The nanobody covered a patch of the ribonuclease P protein component from a Flavobacteriales bacterium, running from the end of a helix through a turn and onto neighbouring β-strands. Hydrophobic side chains and exposed backbone lay there among charged residues.

Target sequence: MSKHTFGKSHRLKSKKQIEWLFVEGNSFIEFPLRVVWLCTEATESSVQIAFSISKKSLPKAVHRNHVKRLLRDSYRRQNQALKSMVHEKGKQLQMMFIFLDKQLWKYHDLDNKISVTLKRLQEEL

Starting nanobody: QVQLQESGGGLVQPGGSLRLSCAASGFTESLFLYRWYRQAPGEEREFVAFIDLILDRTNYADSVKGRFTISRDNGKNTLYLQMNSLKPEDTAVYFCVANDKDNNKSWGQGTQVTVSS

Structure prediction before any mutation:
């Protein structure tokens, strides 16, 4: 149980779920990330996340895919405390992390920003 | 502190049009997400539309798509809702809501729209 994988059950994929997230969700900015999130009561707890990079931020697909991979890898490595909190509270958490900068970031800097963002998110729950 | 004031509500016949305004004042520089909600008596508040200035996106509830248009005056911190082809079921108090970058939400007091023959 040492590896954290980004599996299907952890992805926010439904068009309706994403639409609902923007309609009802909360939002803060921890630049270069915007976090959109919705926390609801649930019979079974879950944490679902999507990562998005707009073409206005990074026009080249190879750059968007690169940033998305870095964000996903960093989140996967650091999400245990958040998942535990959501489980303990009996909640369902849906999130979207949106990269806003027009420049690529080094993994270390994104990893630190993910850490700060996840701590802030836990304070909001 | 952000203050929102709606205006433009009133009585209109079915098929008519109204334009709602929402003027934002105070510390408005970090506002980036604006929403319209509506609430009829005895019902839950219902999403109508949003405009997201960071993502350059708008979205509408299915019940108003094609009839309502959300927009913003870039120079005046004013949000608009153009409502065309109004129906009796559009009767409600309409609220604007603004979100800043720290998830602080500001609500207006609402403006009444009544669609009746």
């Amino acid at each position: 149980m040492s590896k954290h994988t980004f599996g299907k059950s952890h992805r926010l994929k439904s068009k309706k779920q994403i639409e609902w997230l923007f309609v009802e969700g909360n939002s803060f900015i921890e630049f270069p990330l915007r976090v959109v999130w919705l926390c609801t009561e649930a019979t079974e707890s879950s944490v679902q996340i999507a990562f998005s990079i707009s073409k206005k931020s990074l026009p080249k697909a190879v750059h968007r895919n690169h940033v998305k991979r870095l964000l996903r890898d960093s989140y996967r490595r650091q999400n245990q405390a958040l998942k535990s909190m959501v489980h303990e509270k009996g909640k369902q958490l849906q999130m979207m992390f949106i990269f806003l900068d027009k420049q690529l970031w080094k993994y270390h800097d994104l990893d630190n920003k993910i850490s700060v963002t996840l701590k802030r998110l836990q304070e909001e729950l | 502190q952000v203050q929102l004031q709606e205006s433009g509500g009133g009585l209109v016949q079915p098929g008519g049009s109204l334009r709602l305004s929402c003027a934002a004042s105070g510390f408005t520089e970090s506002l980036f997400l604006y929403r319209w909600y509506r609430q009829a008596p005895g019902e839950e508040r219902e999403f109508v539309a949003f405009i997201d200035l960071i993502l350059d996106r708008t979205n509408y509830a299915d019940s108003v798509k094609g009839r309502f248009t959300i927009s913003r005056d870039n120079g005046k911190n004013t949000l608009y809702l153009q409502m065309n082809s109004l129906k009796p079921e559009d009767t409600a108090v309409y609220f604007c809501v603004a979100n800043d970058k720290d998830n602080n939400k500001s609500w207006g007091q609402g403006t009444q729209v009544t669609v009746s023959s």

Numbering is sequential along each chain, without an antibody scheme. All structures and outcomes were computed, and none was checked by experiment.

In the starting model, the binder's CDR2 covered target Phe22, Ile98 and Leu100 and formed salt bridges with target Arg34 and Lys56. CDR1 reached the target backbone at Phe22, Val23 and Gly25, while CDR3 ran along the strand from Asn26 to Ile29. Each mutant was built on, and compared with, the best design so far, called the reference. Substitutions always refer to the binder.

## Mutant 1: D100F

In the D100F mutant, predicted binding was far weaker than in the starting design. Asp100, in CDR3, had only grazed target Ser27, yet with phenylalanine the complex could not be modelled reliably. The contacts do not explain this, though the aspartate may have supported the loop's shape.

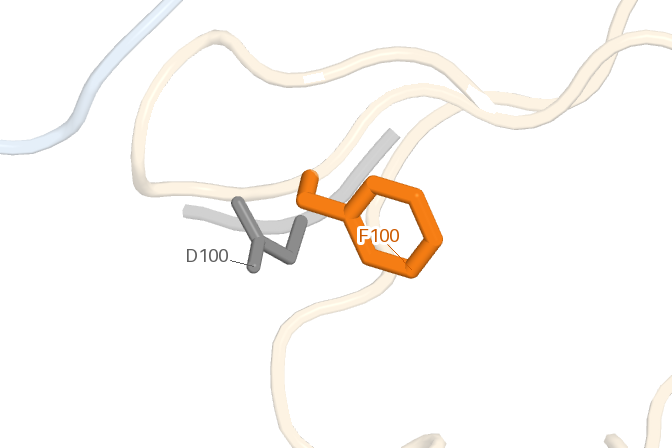
D100F, with no target residue near enough to draw; close-ups show old side chains in gray, new ones in orange and target residues in blue. Here and below, any dashes link polar atoms that lie close in one sampled model; the text goes by what most predictions agree on, which may be fewer bonds.

## Mutant 2: L33D

Following L33D, the binder was expected to bind much less tightly. Leu33, in CDR1, had brushed target Arg34. An aspartate might seem a natural partner for arginine, but no dependable binding mode emerged, perhaps because the leucine helped organize the binder's own loop.

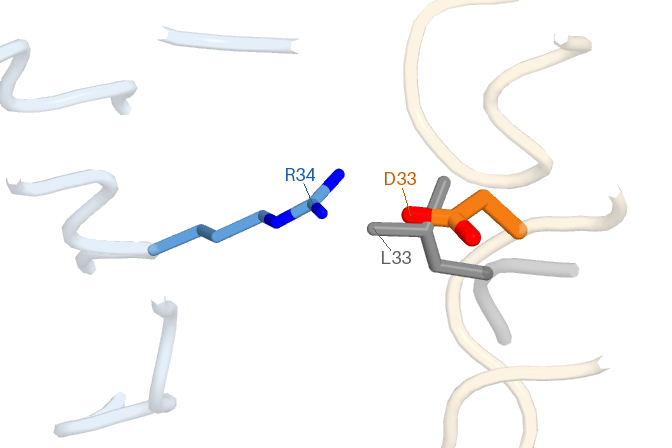
L33D beside target Arg34.

## Mutant 3: N59K

N59K had essentially no effect on predicted binding. Asn59, in CDR2, had lain at the fringe of target Glu19 and Val23. Lysine formed a salt bridge with Glu19, and binder Phe32 gained contact with target Ile29. An exposed ion pair often barely repays the cost of shedding water, which may apply here. The reference stayed.

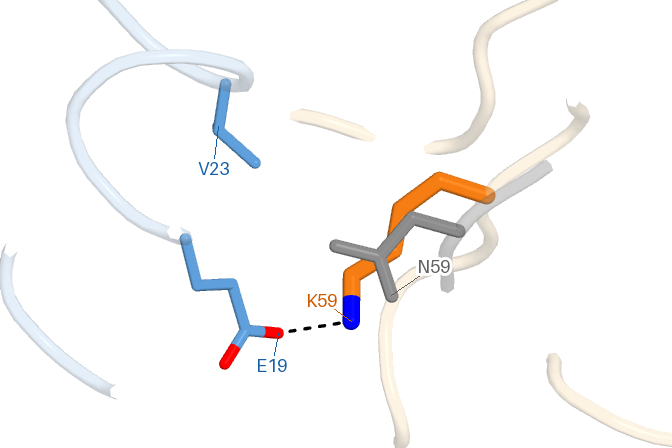
N59K with target Glu19 and Val23.

## Mutant 4: F32Y and K101Y

According to the model, F32Y with K101Y probably lowered affinity sharply. Phe32, in CDR1, had rested against target Arg34, while Lys101, in CDR3, had leaned on target Ile29 and paired with its backbone. The mutant could not be placed with confidence, and the pairing obscured each tyrosine's share of the loss.

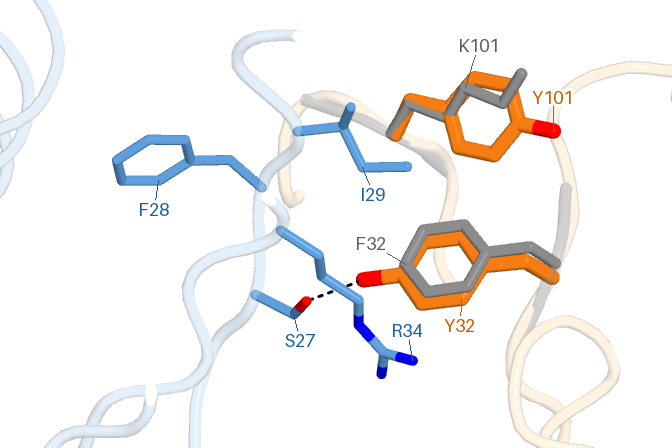
F32Y and K101Y with target Ser27, Phe28, Ile29 and Arg34.

## Mutant 5: F32L

The F32L mutant was predicted to bind about as strongly as the reference. Leucine kept the phenylalanine's contact with target Arg34 and also reached Ser27 and Ile29. The aromatic ring thus seemed dispensable, but the broader contact brought no gain, and leucine was not retained.

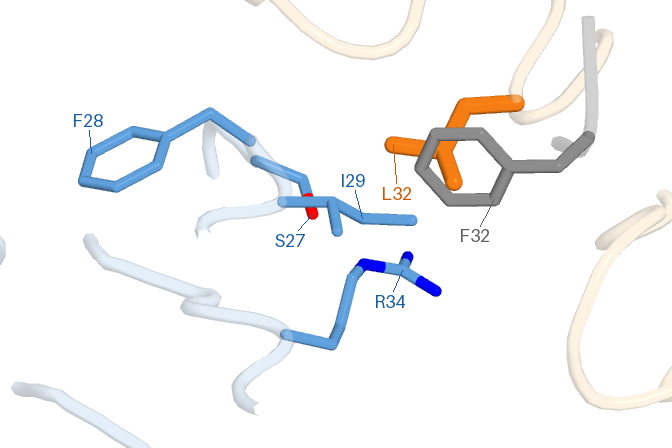
F32L with target Ser27, Phe28, Ile29 and Arg34.

## Mutant 6: F32I

With F32I, the binder was expected to hold the target more tightly, and this mutant became the reference. Isoleucine lay against target Arg34 just as phenylalanine had, so the contacts do not explain the gain. Its compact, β-branched shape may have suited the space or steadied CDR1.

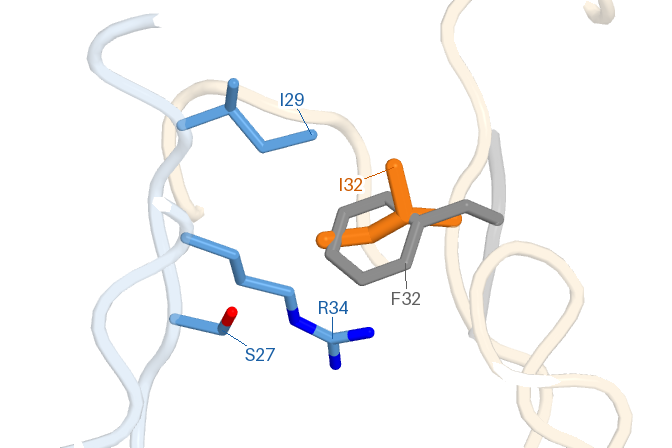
F32I with target Ser27, Ile29 and Arg34.

## Mutant 7: D52W and N59Y

D52W with N59Y was strongly unfavorable in the prediction. These CDR2 substitutions removed Asp52's salt bridge to target Arg34 and put a ring where Asn59 had skimmed target Glu19 and Val23. No reliable complex resulted. Lost charge pairing or added bulk could have been responsible.

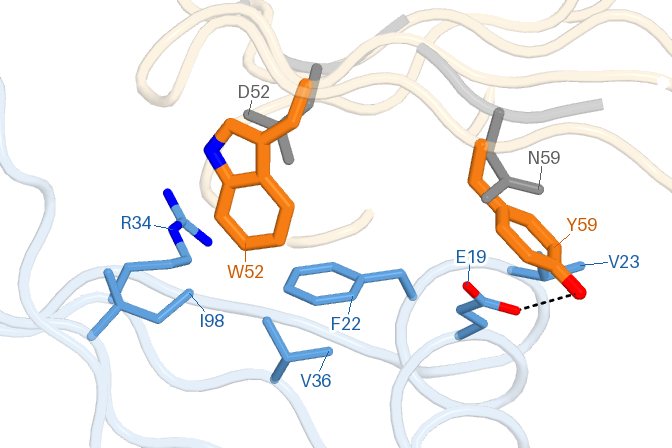
D52W and N59Y with target Glu19, Phe22, Val23, Arg34, Val36 and Ile98.

## Mutant 8: K101I

By the model's estimate, K101I probably reduced affinity. Isoleucine preserved both the backbone hydrogen bond and the packing with target Ile29, leaving the loss unexplained by contacts. Lysine's long, flexible chain may simply have fitted better along the strand.

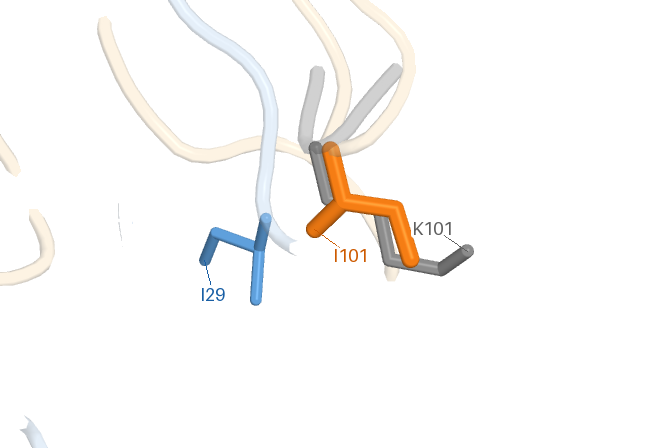
K101I against target Ile29.

## Mutant 9: I32Y

In the I32Y mutant, computed binding was far weaker than in the reference. Tyrosine kept the contact with target Arg34, touched Ile29 and added a hydrogen bond to Ser27, so extra contacts again proved a poor guide. Since phenylalanine had been tolerated, accommodating the hydroxyl may have been the difficulty.

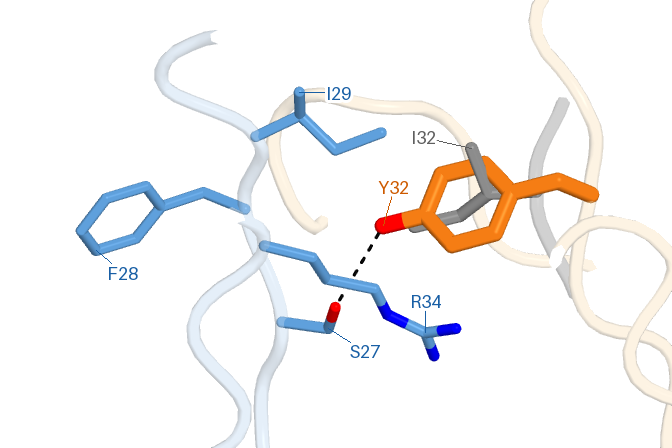
I32Y with target Ser27, Phe28, Ile29 and Arg34.

## Mutant 10: I54L

After I54L, the binder was predicted to bind less tightly. In the reference, Ile54 of CDR2 sat against target Leu100, whereas leucine met target Ile29 instead. The two isomers are similarly hydrophobic, which suggested that the position of the branch mattered.

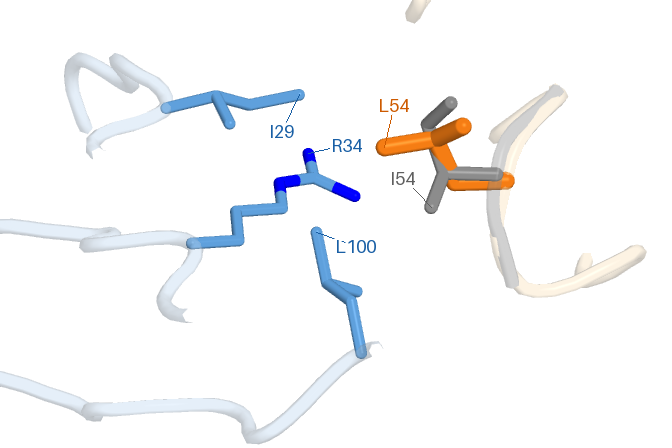
I54L with target Ile29, Arg34 and Leu100.

## Mutant 11: R57K

R57K was about neutral for predicted binding and was not kept. Arg57, in CDR2, had just reached target Phe22, while lysine made no lasting contact. Binder Asn103 also lost its hydrogen bond to target Asn26. Neither interaction seemed to contribute much.

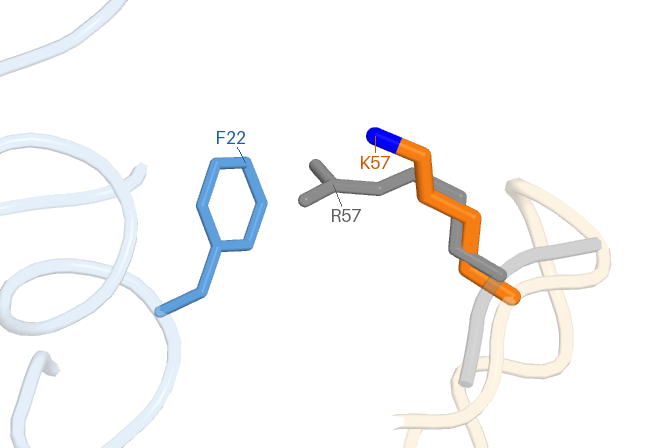
R57K near target Phe22.

## Mutant 12: K101V and N103M

The model indicated that K101V with N103M probably cut affinity severely. Both positions had fastened CDR3 to the target strand, Lys101 at Ile29 and Asn103 at Asn26 and Ser27. The mutant had no trustworthy binding mode. Hydrophobic replacements may have disturbed this hydrogen-bonded pairing, though neither was tested alone.

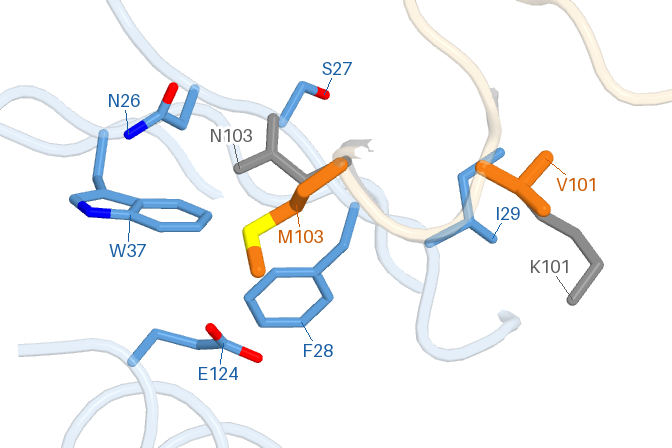
K101V and N103M with target Asn26, Ser27, Phe28, Ile29, Trp37 and Glu124.

## Mutant 13: D52S and L55Y

In the mutant carrying D52S and L55Y, predicted binding was much weaker. Serine lacked the charge that had paired Asp52 with target Arg34, and tyrosine may have been too large where Leu55 had nestled against target Phe22 and Ile98. The binder's placement became uncertain, and either change could account for that.

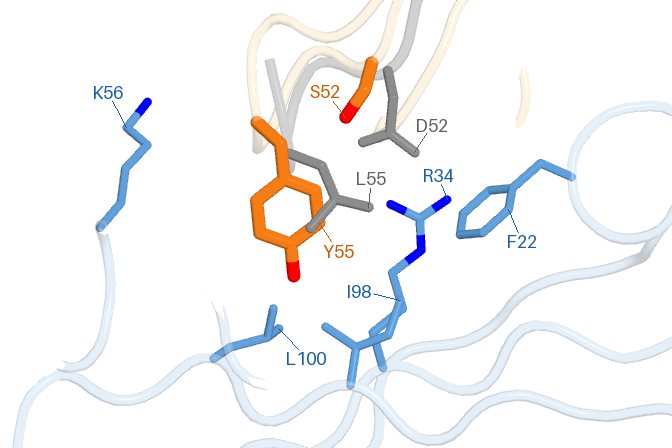
D52S and L55Y, laid onto the earlier design's pose, with target Phe22, Arg34, Lys56, Ile98 and Leu100.

## Mutant 14: I54L and K101L

Following I54L and K101L, the binder was expected to bind far less tightly. Leu54 kept the contact with target Leu100 and added Ile29, while Leu101 reproduced lysine's contacts with Ile29. Binder Asn103 lost its hydrogen bond to target Asn26, but that had been tolerated before, so the contacts explain little. The drop exceeded that of I54L alone, suggesting a further cost from replacing Lys101.

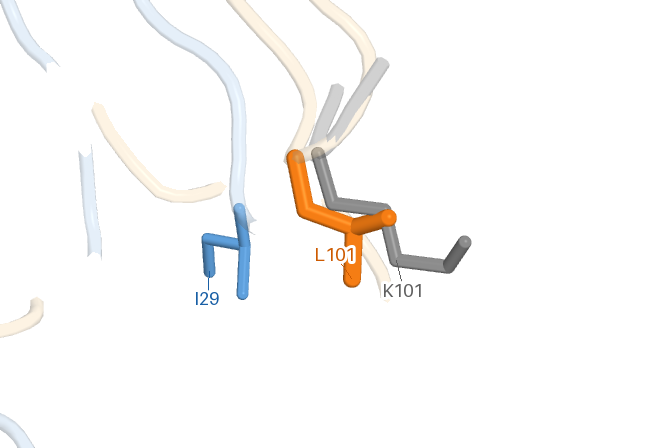
K101L against target Ile29.

## Mutant 15: I54L and R57Y

I54L with R57Y was unfavorable for computed binding. Position 54 moved from target Leu100 to Arg34, and Tyr57 settled against target Phe22, which arginine had only brushed. That aromatic contact apparently could not offset the cost already seen with I54L.

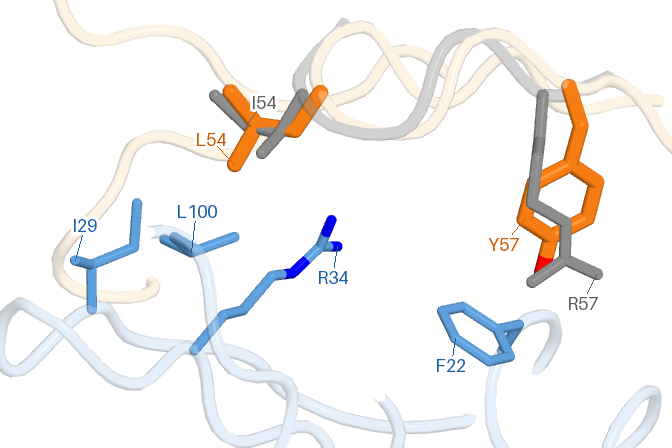
I54L and R57Y with target Phe22, Ile29, Arg34 and Leu100.

## Mutant 16: R35V and D52R

In the model, R35V with D52R probably lowered affinity greatly. Arg35, in CDR1, had hydrogen-bonded to the target backbone at Phe22, Val23 and Gly25, whereas valine merely touched Val23. Arg52 paired with target Glu19 in place of Asp52's bridge to Arg34, and the binder sat differently. Removing both polar anchors plausibly released it from its original position.

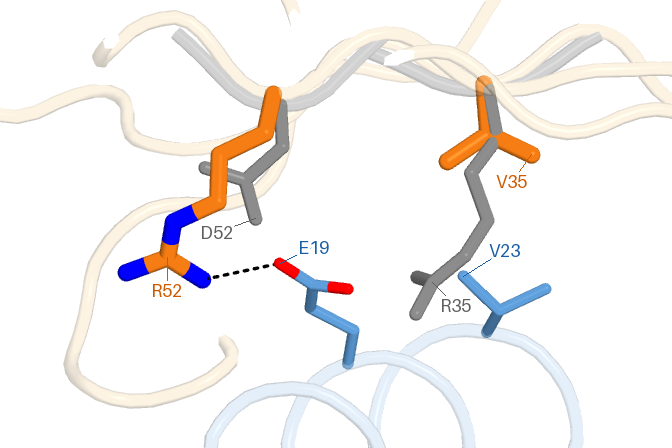
R35V and D52R with target Glu19 and Val23, the old binder laid onto the new pose.

## Mutant 17: I32V and D52G

The mutant combining I32V and D52G was predicted to bind far more weakly. Both original side chains had engaged target Arg34, Ile32 by packing and Asp52 by charge. With both trimmed, no convincing complex was found, perhaps because the arginine lost its partners.

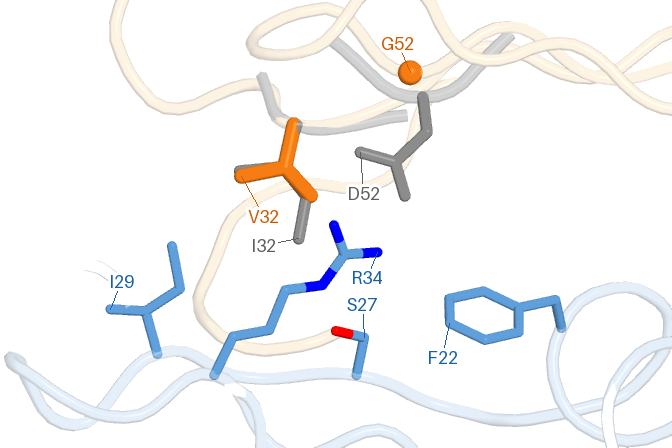
I32V and D52G, laid onto the earlier design's pose, with target Phe22, Ser27, Ile29 and Arg34.

## Mutant 18: F50I and N59D

Following F50I and N59D, the binder was expected to bind more tightly, and both were kept. In CDR2, Ile50 held target Phe22 but gave up Val23, against which Asp59 now rested. Binder Asp52 and Arg57 also closed onto Phe22, while Arg35 lost its hydrogen bond to the Phe22 backbone and Asn103 lost its bond to target Asn26. The smaller residue 50 may have let CDR2 settle around Phe22, but neither substitution was isolated.

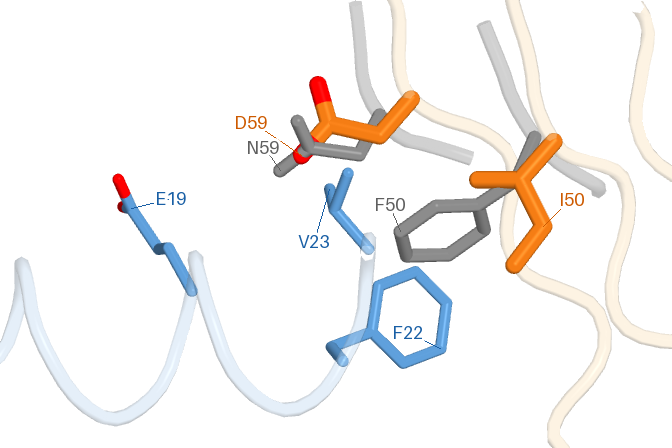
F50I and N59D with target Glu19, Phe22 and Val23.

## What the target wants

The best design carried F32I, F50I and N59D. Its interface was modelled with confidence, and its predicted binding was far better than at the start.

Final nanobody: QVQLQESGGGLVQPGGSLRLSCAASGFTESLILYRWYRQAPGEEREFVAIIDLILDRTDYADSVKGRFTISRDNGKNTLYLQMNSLKPEDTAVYFCVANDKDNNKSWGQGTQVTVSS

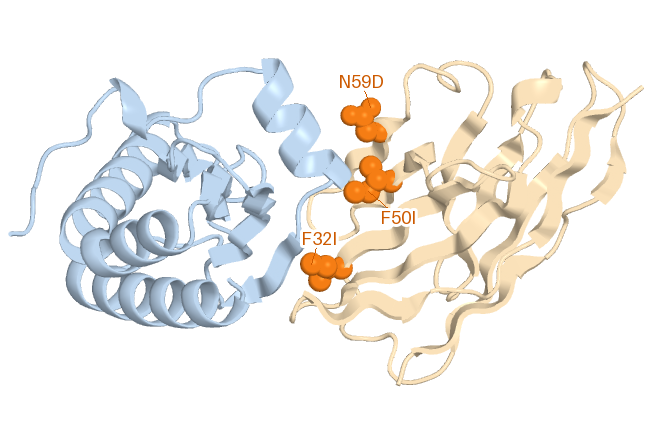
The final complex, with the target pale blue, the binder pale orange and side chains that differ from the start as orange spheres.

The predictions favored aliphatic side chains on the target's hydrophobic patch: binder Ile50 and Leu55 at Phe22, Leu55 also at Ile98, and Ile54 at Ile29 and Leu100. Binder Phe47 and Asp59 covered target Val23. At target Arg34, they favored isoleucine at binder position 32 and aspartate at 52. Every mutant replacing Asp52 fared far worse, although each carried a second substitution.

Binder Arg35 supplied hydrogen-bond donors to the target backbone at Val23 and Gly25, and Lys101 and Asn103 paired CDR3 with the strand at Ile29 and Ser27. Binder Asp56 and Asp102 met target Lys56 and Arg120, and binder Lys105 bonded to target Asn26, though these positions were never varied.

The predictions argued against tyrosine at binder position 32, leucine at 54 and hydrophobic replacements for Lys101. They also favored keeping Leu33 and Asp100, where the substitutions tried were costly despite little direct contact. Overall, side-chain shape and preserved polar anchors appeared to matter more than added contacts.